Engineer: The target is a replicative helicase inhibitor G39P N-terminal domain-containing protein from unclassified Caudoviricetes, and the binder is a nanobody.

Target: MTPPEVVRLLAIIATFDNRRVEESTIAAWSAVFDGTPWTFEECRQAVIRHARDSTDYLQPAHVIRGARIVRDEAERDERRQRALNPPPREVGVPKPENFDALVKQAQEEARAARSTG

Starting design: QVQLQESGGGLVQPGGSLRLSCIASGRTSSIAKMGWFRQVPGKERTFVSGINLENGRTYYVNSVKGRFTISRDRAKNTVYLQMNSLKPEDTAVYYCAAADYGDVFSYWGQGTQVTVSS

The two are predicted to dock like this:
């Protein structure tokens, strides 16, 4: 997951539990998800699933375990039923070369999301 | 199983420098990321810096950028945190952390105290 995708995910999480999404939060989550195989959509579904099924405070481990489950279920369910409804498009965002700029952008996006929420 | 051992903490005056080391031992071949967290008593442990051992990418919180540098010695399974221009607000217990490929930081050291005081 790219750092812009991490920011988008944290904004979604914040709508459920009103956590503050600070620069250190974004830096830590970006470090955790760098080089992981899970897509934004799998992680987004994992977040929604966690919000439905648990009252535990959401940690990156919940998202990673949830994303694995989402992938495993999708693979099991659906060789033939790819869809009458196309899956949500993943945005293929290149990994950023400048983490500092992304951290700054992510803070501004998180701040904006809390302002409108 | 992975064991992490920090060293290099201590007492230093503001503006001073310290170099933290973290040696990984045990089943280290799956370790894909290493990093540093810090904790002030009564507060949550917070991310400071990290390095992806597969691609060499480094991560820093803004409060330490330009002052701290994370690096690695692949042959020794060791990660370093060079801390320059230390401030009183850098005072904390510093923890080394590591993660397997595709996972969160789940291995933790015992911590090393860094105290910045005039």
């Amino acid at each position: 997951m790219t750092p812009p995708e991490v920011v988008r995910l944290l904004a979604i999480i914040a709508t459920f539990d009103n956590r503050r999404v600070e620069e250190s939060t974004i830096a830590a989550w970006s470090a955790v998800f760098d080089g992981t195989p899970w897509t934004f959509e799998e992680c987004r579904q994992a977040v929604i699933r966690h919000a439905r099924d648990s009252t535990d405070y959401l940690q990156p481990a919940h998202v990673i375990r949830g994303a694995r489950i989402v992938r495993d279920e999708a693979e099991r369910d659906e060789r033939r039923q790819r869809a009458l409804n196309p899956p949500p498009r993943e945005v293929g965002v290149p990994k950023p070369e400048n983490f500092d700029a992304l951290v700054k952008q992510a803070q501004e996006e998180a701040r904006a999301a809390r302002s409108t929420g | 199983q992975v064991q992490l051992q920090e060293s290099g903490g201590g007492l230093v005056q503001p503006g001073g420098s310290l170099r933290l080391s973290c040696i990984a031992s045990g089943r280290t071949s799956s370790i894909a990321k290493m990093g540093w967290f810090r904790q002030v008593p009564g507060k949550e442990r917070t991310f400071v810096s990290g390095i992806n051992l597969e691609n060499g990418r480094t991560y820093y919180v803004n409060s330490v950028k330009g002052r701290f540098t994370i690096s690695r010695d692949r042959a020794k399974n060791t990660v370093y945190l060079q801390m320059n221009s230390l401030k009183p607000e850098d005072t904390a217990v510093y923890y080394c952390a590591a993660a397997d490929y595709g996972d969160v930081f789940s291995y933790w050291g015992q911590g090393t105290q860094v105290t910045v005081s005039s």

How does the design sit?

Analyst: All structures and effects here are computed, not measured by experiment. Numbering is sequential along each chain, with no antibody scheme.

The binder lies along a target helix and the loop after it. Its framework residues F47, V61 and N62 cover target E23, S24, A27, A28 and A31. In CDR1, K33 hydrogen-bonds to the backbone of target V32 and D34. CDR2 surrounds D34 with N52, R57 and Y59. In CDR3, V104 and F105 rest on target V32, with V104 also reaching P60, A61 and I64.

Engineer: Take F105→L, replacing the ring that lies against target V32. What does that do to predicted binding?

Analyst: It impairs predicted binding severely, and no reliable pose emerges. Leucine is still hydrophobic, so the broad, flat ring probably matters, either for covering V32 or for supporting CDR3.

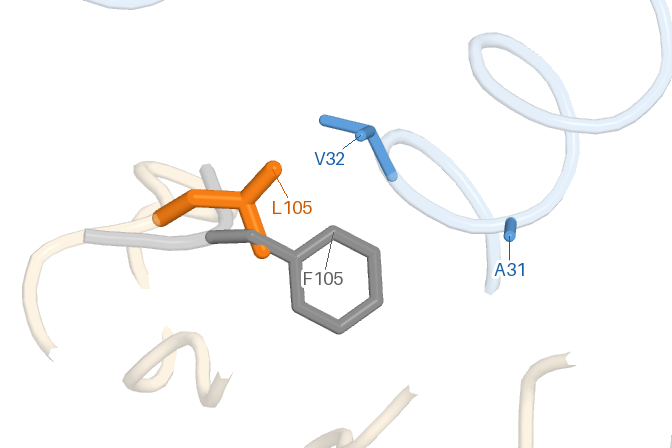
F105→L overlaid on the earlier pose, with the old side chain gray, the new one orange and target A31 and V32 blue. The close-ups each come from a single predicted structure, whose polar contacts are dashed; the text counts only contacts that most of the models share.

Engineer: Is F105→V, at the same contact with V32, predicted to give tighter binding and so be worth synthesizing?

Analyst: No, it is predicted to bind far worse than the start, and its placement is uncertain. Valine is shorter still, which fits the idea that a small aliphatic group cannot fill the ring's space.

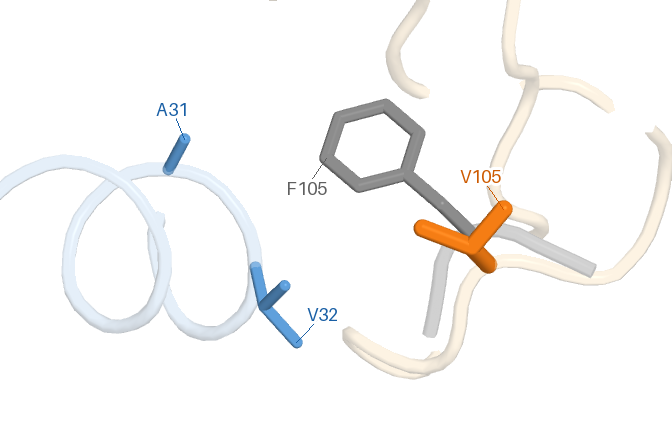
F105→V overlaid on the earlier pose, beside target A31 and V32.

Engineer: Binder N52 touches and hydrogen-bonds to target D34. Does binding survive N52→E intact?

Analyst: No, it is predicted to weaken sharply, with no dependable pose. Glutamate is longer and brings a negative charge next to an aspartate, so crowding and repulsion are both plausible.

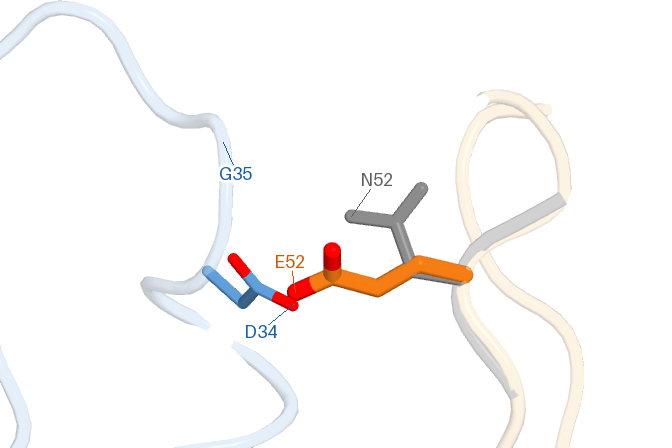
N52→E overlaid on the earlier pose, near target D34 and G35.

Engineer: A99 in CDR3 makes no lasting contact with the target. Does A99→G favour or disfavour binding?

Analyst: It favours binding in the predictions, and this variant becomes the current lead. G99 makes no lasting contact either, but other binder residues adjust. N52 gains a hydrogen bond to the backbone of target D34 as K33 loses its own, Y101 bonds to the backbone of G35, and F105 extends onto A31. Removing the methyl group may let CDR3 settle more comfortably.

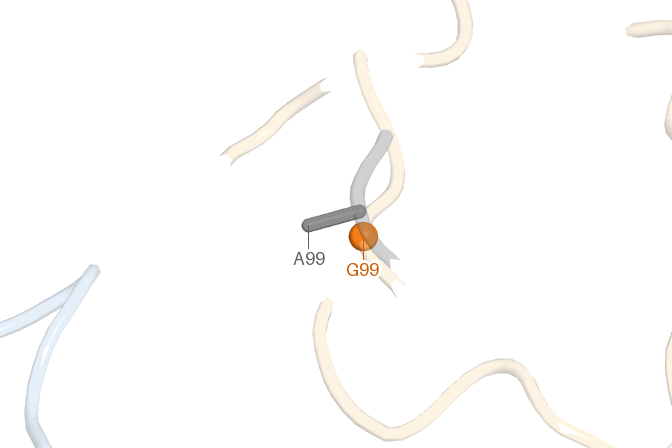
A99→G, with no target residue close enough to be drawn.

Engineer: Binder Y59 lies across target S30, A31 and D34 and hydrogen-bonds to D34. Does Y59→W compromise binding relative to the current lead?

Analyst: Yes, heavily, by prediction, and no convincing pose is found. Tryptophan is aromatic but larger and lacks the hydroxyl, so it probably cannot reproduce tyrosine's combination of fit and hydrogen bonding.

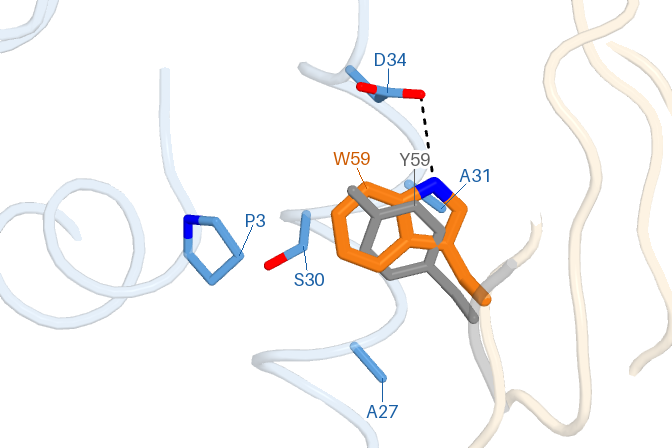
Y59→W with target P3, A27, S30, A31 and D34.

Engineer: Binder R57 rests against target D34 and forms a salt bridge with it. Explain the effect of R57→Y.

Analyst: It greatly impairs predicted binding and leaves the pose unresolved. The salt bridge is no longer possible, and a long, rigid phenol may be hard to aim at the carboxylate.

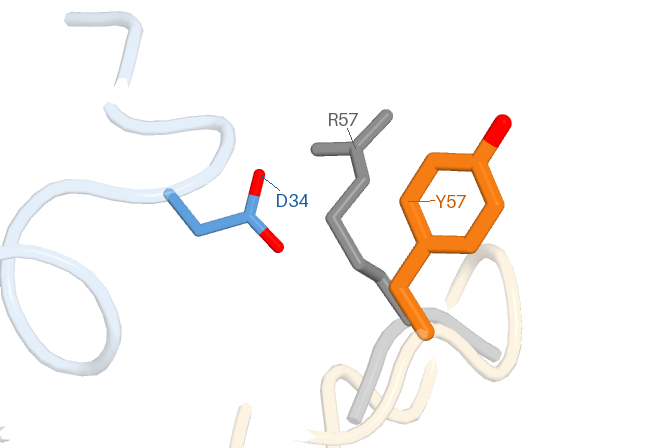
R57→Y overlaid on the earlier pose, beside target D34.

Engineer: D103 in CDR3 only grazes target V32 and I64. Would D103→F be worth making?

Analyst: No, it is expected to bind much more weakly, with no trustworthy pose. Such light contacts don't explain the loss. The aspartate may help shape CDR3, or the ring may not fit.

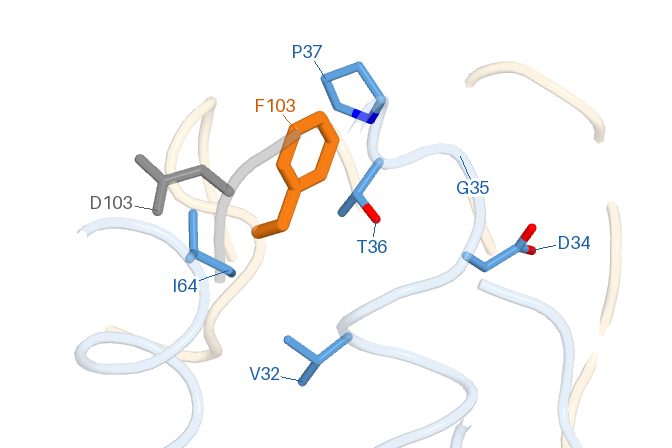
D103→F with target V32, I64 and the D34 to P37 loop.

Engineer: Binder V104 sits against target V32, P60 and A61. Does binding hold up under V104→W?

Analyst: No, predicted binding falls a long way. The tryptophan keeps V32 and P60 and reaches target A28 and W29, but leaves A61. Binder Y101 now touches T36, while K33 loses its bond to the V32 backbone and F105 comes off A31. The bulky ring seems to win its contacts by displacing neighbouring ones.

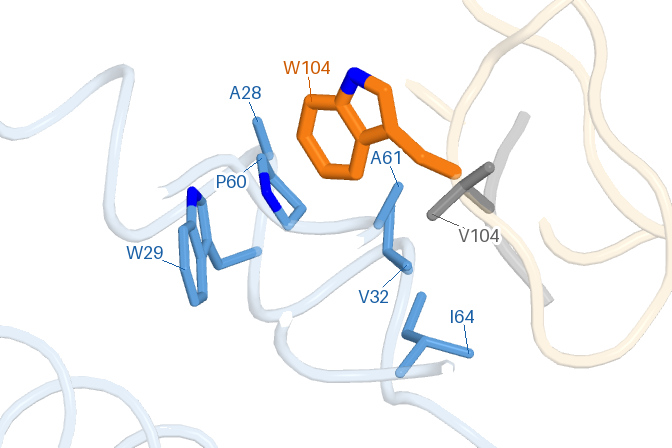
V104→W with target A28, W29, V32, P60, A61 and I64.

Engineer: In the current lead, N52 sits against target D34 and hydrogen-bonds to its side chain and backbone. Comment on N52→Y.

Analyst: It strongly disfavours binding in the model, and the binder finds no clear placement. There is probably too little room for a ring beside the target loop.

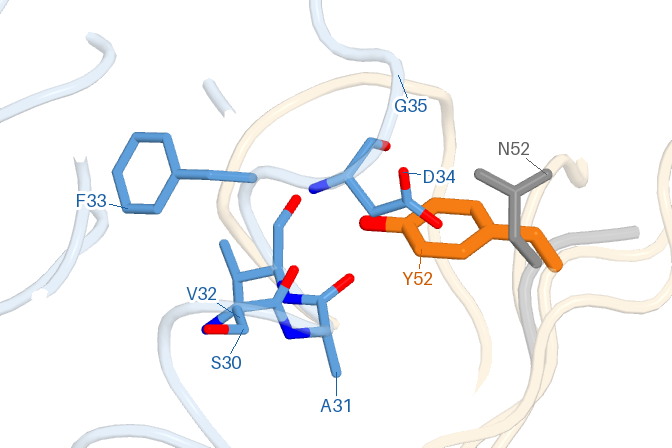
N52→Y overlaid on the earlier pose, along target S30 to G35.

Engineer: S106 in CDR3 has no persistent target contact. Does S106→D compromise binding?

Analyst: Yes, the predicted loss is large and the pose is uncertain. The contacts offer no explanation, though an added negative charge might disturb CDR3 or repel the acidic target patch.

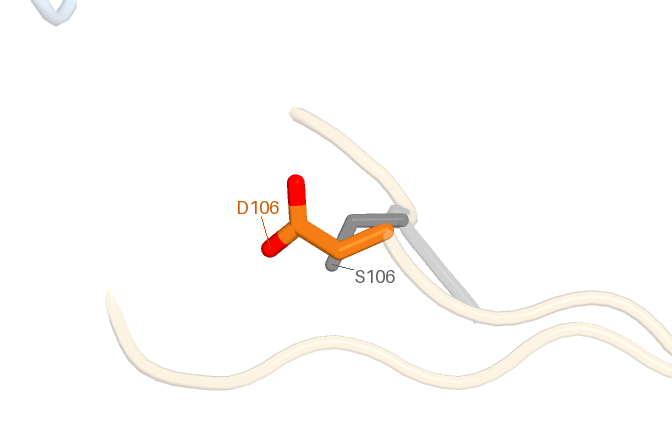
S106→D overlaid on the earlier pose, with no target residue near enough to be drawn.

Engineer: What does N52→G do, removing the side chain that bonds to target D34?

Analyst: It leaves predicted binding about unchanged, so the current lead stays. G52 only brushes D34 and binder R57 no longer rests against it, but binder N55 picks up a hydrogen bond to it. A neighbour can apparently cover for a missing side chain here, whereas a larger one is hard to accommodate.

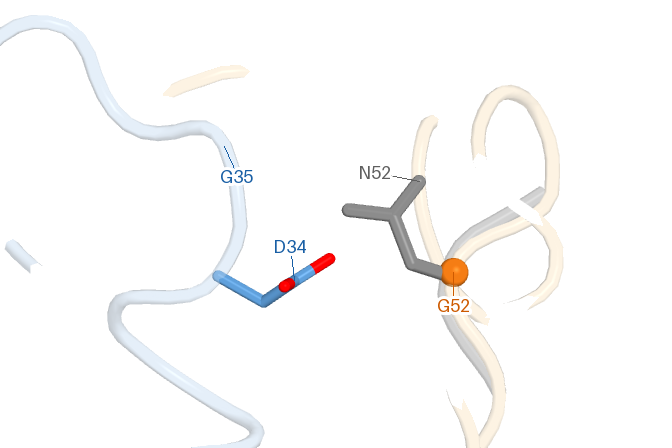
N52→G near target D34 and G35.

Engineer: Is Y59→Q worth synthesizing, given the tyrosine's contacts with target S30, A31 and D34?

Analyst: No, it is expected to bind far worse, and no reliable pose appears. Glutamine can donate a hydrogen bond, but it presumably cannot replace the ring's flat surface against the helix.

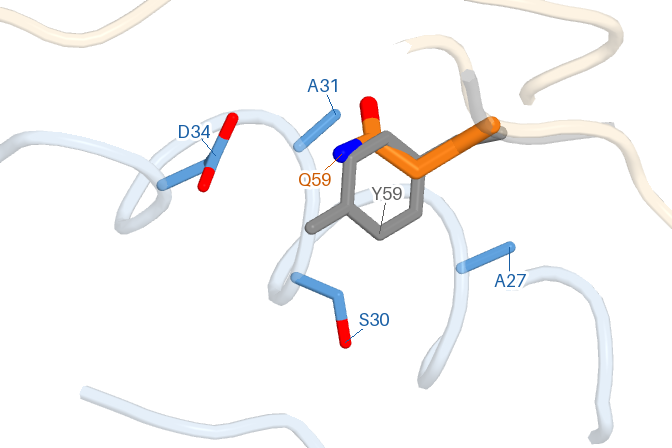
Y59→Q with target A27, S30, A31 and D34.

Engineer: Y101 in CDR3 bonds to the backbone of target G35 and lies against P37. Does binding survive Y101→R?

Analyst: Yes, and it is predicted to improve greatly. This variant, carrying A99→G and Y101→R, becomes the current lead. R101 itself holds no stable target contact. Binder N55 gains a hydrogen bond to D34, and R57 keeps its salt bridge but stops resting against D34. Those shifts also accompany N52→G, so they hardly explain the gain. Positive charge near an acidic surface, or a more relaxed CDR3, may contribute.

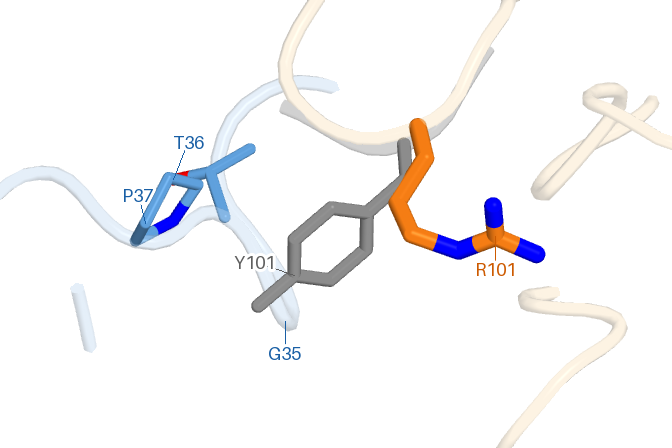
Y101→R near target G35, T36 and P37.

Engineer: In this lead, N52 touches target D34 and bonds to its backbone. Does N52→Y favour or disfavour binding here?

Analyst: It again strongly disfavours predicted binding, with no settled pose. The change in CDR3 apparently makes no extra room at this CDR2 position.

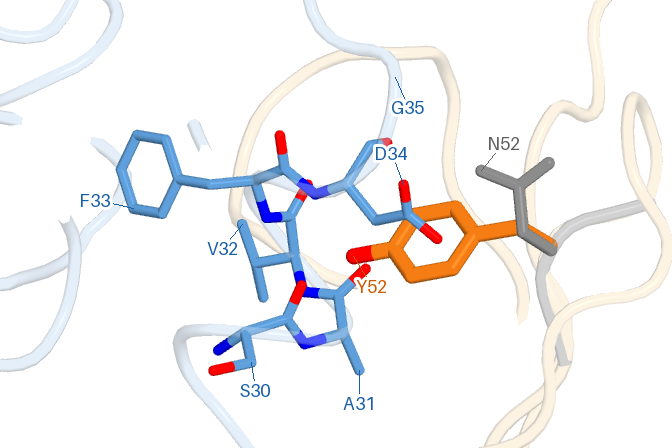
N52→Y overlaid on the earlier pose, beside target S30 to G35.

Engineer: Y59 still covers target S30 and A31 and bonds to D34. Does Y59→G set binding back?

Analyst: Yes, the computed drop is large, and the pose is unreliable. Glycine removes both ring and hydroxyl. Together with tryptophan and glutamine, this suggests the site wants tyrosine's particular shape and polar tip.

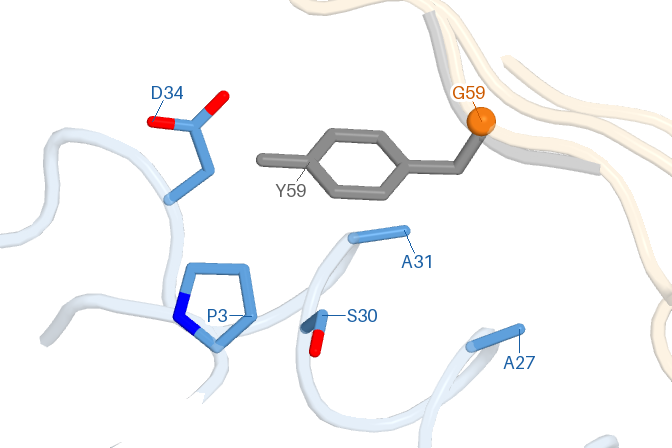
Y59→G overlaid on the earlier pose, with target P3, A27, S30, A31 and D34.

Engineer: Explain what N52→L does, replacing the amide that meets the backbone of target D34.

Analyst: It badly impairs predicted binding and yields no credible pose. Since glycine is tolerated in the earlier lead, lost hydrogen bonding is unlikely to be the whole reason. Leucine probably pushes nonpolar bulk into a tight, polar spot.

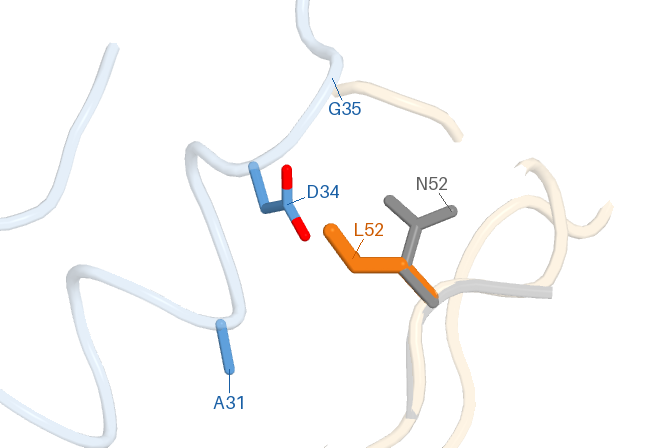
N52→L overlaid on the earlier pose, near target A31, D34 and G35.

Engineer: N55 in CDR2 now hydrogen-bonds to target D34. Is N55→E worth making?

Analyst: Probably not, as predicted binding looks about the same, and the current lead stays. E55 makes no lasting target contact, and binder N52 loses its bond to the D34 backbone. Position 55 may be peripheral enough for the acid to turn away.

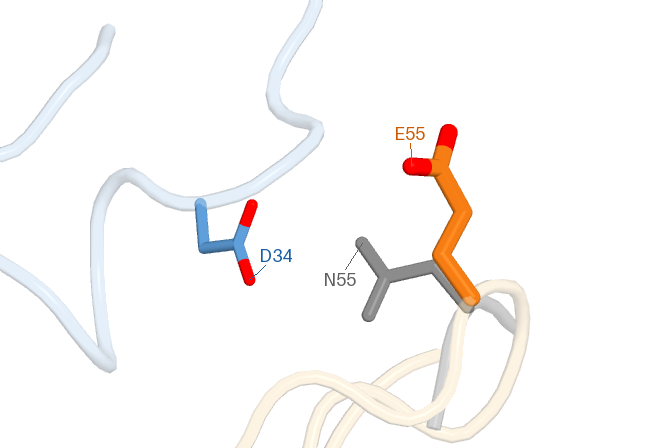
N55→E near target D34.

Engineer: Binder R57 forms its salt bridge with target D34. Does binding come through R57→H intact?

Analyst: Yes, it is predicted to stay about level, so the mutation is not carried forward. Histidine rests against D34 and hydrogen-bonds to it. A compact donor can apparently stand in for the salt bridge where the longer tyrosine cannot, although the two are compared with different leads.

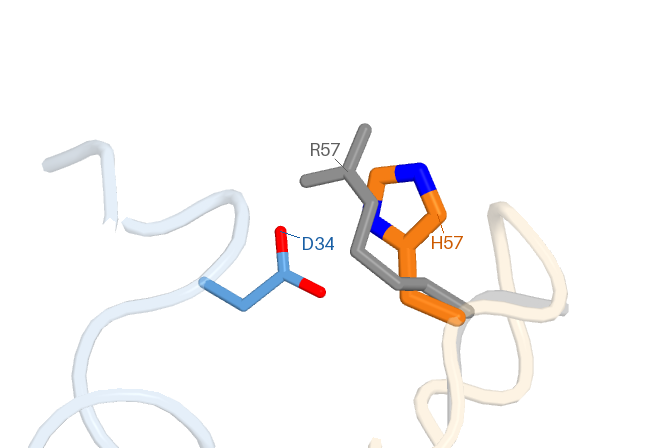
R57→H beside target D34.

Engineer: Which design comes out best overall?

Analyst: The one with A99→G and Y101→R. It is predicted to bind far better than the start, with a confidently modelled interface that also includes a hydrogen bond from the backbone of binder G102 to target W38.

Final design: QVQLQESGGGLVQPGGSLRLSCIASGRTSSIAKMGWFRQVPGKERTFVSGINLENGRTYYVNSVKGRFTISRDRAKNTVYLQMNSLKPEDTAVYYCAAGDRGDVFSYWGQGTQVTVSS

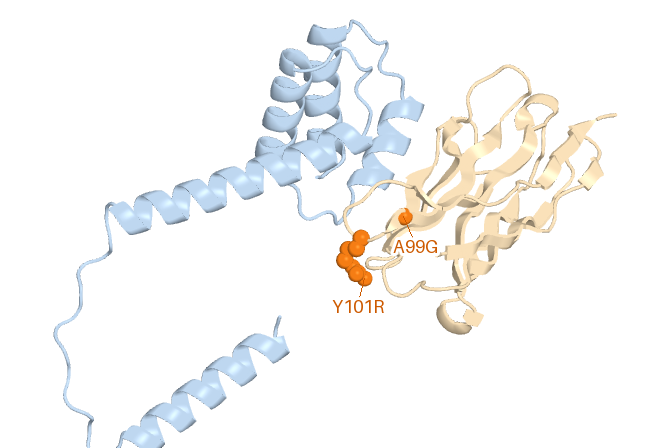
The final complex, with the target pale blue, the binder pale orange and the mutated positions A99→G and Y101→R as orange spheres.

Engineer: What does this target want from a binder?

Analyst: The predictions favor hydrogen-bond donors around target D34 and well-fitted hydrophobic cover over A31 and V32. On the binder, that means tyrosine at 59, arginine or histidine at 57, and asparagine or glycine at 52, with 55 more forgiving. It also means phenylalanine at 105 and a compact valine at 104, facing target V32, P60 and A61. Binder K33, F47, V61 and N62 contact the helix as well, but their alternatives are untested.

In CDR3, the predictions favor glycine at 99 and arginine at 101, although neither holds the target directly. They argue against bulky or acidic side chains at 52, tyrosine at 57, replacing the ring at 59 or 105, large aromatics at 103 or 104, and aspartate at 106.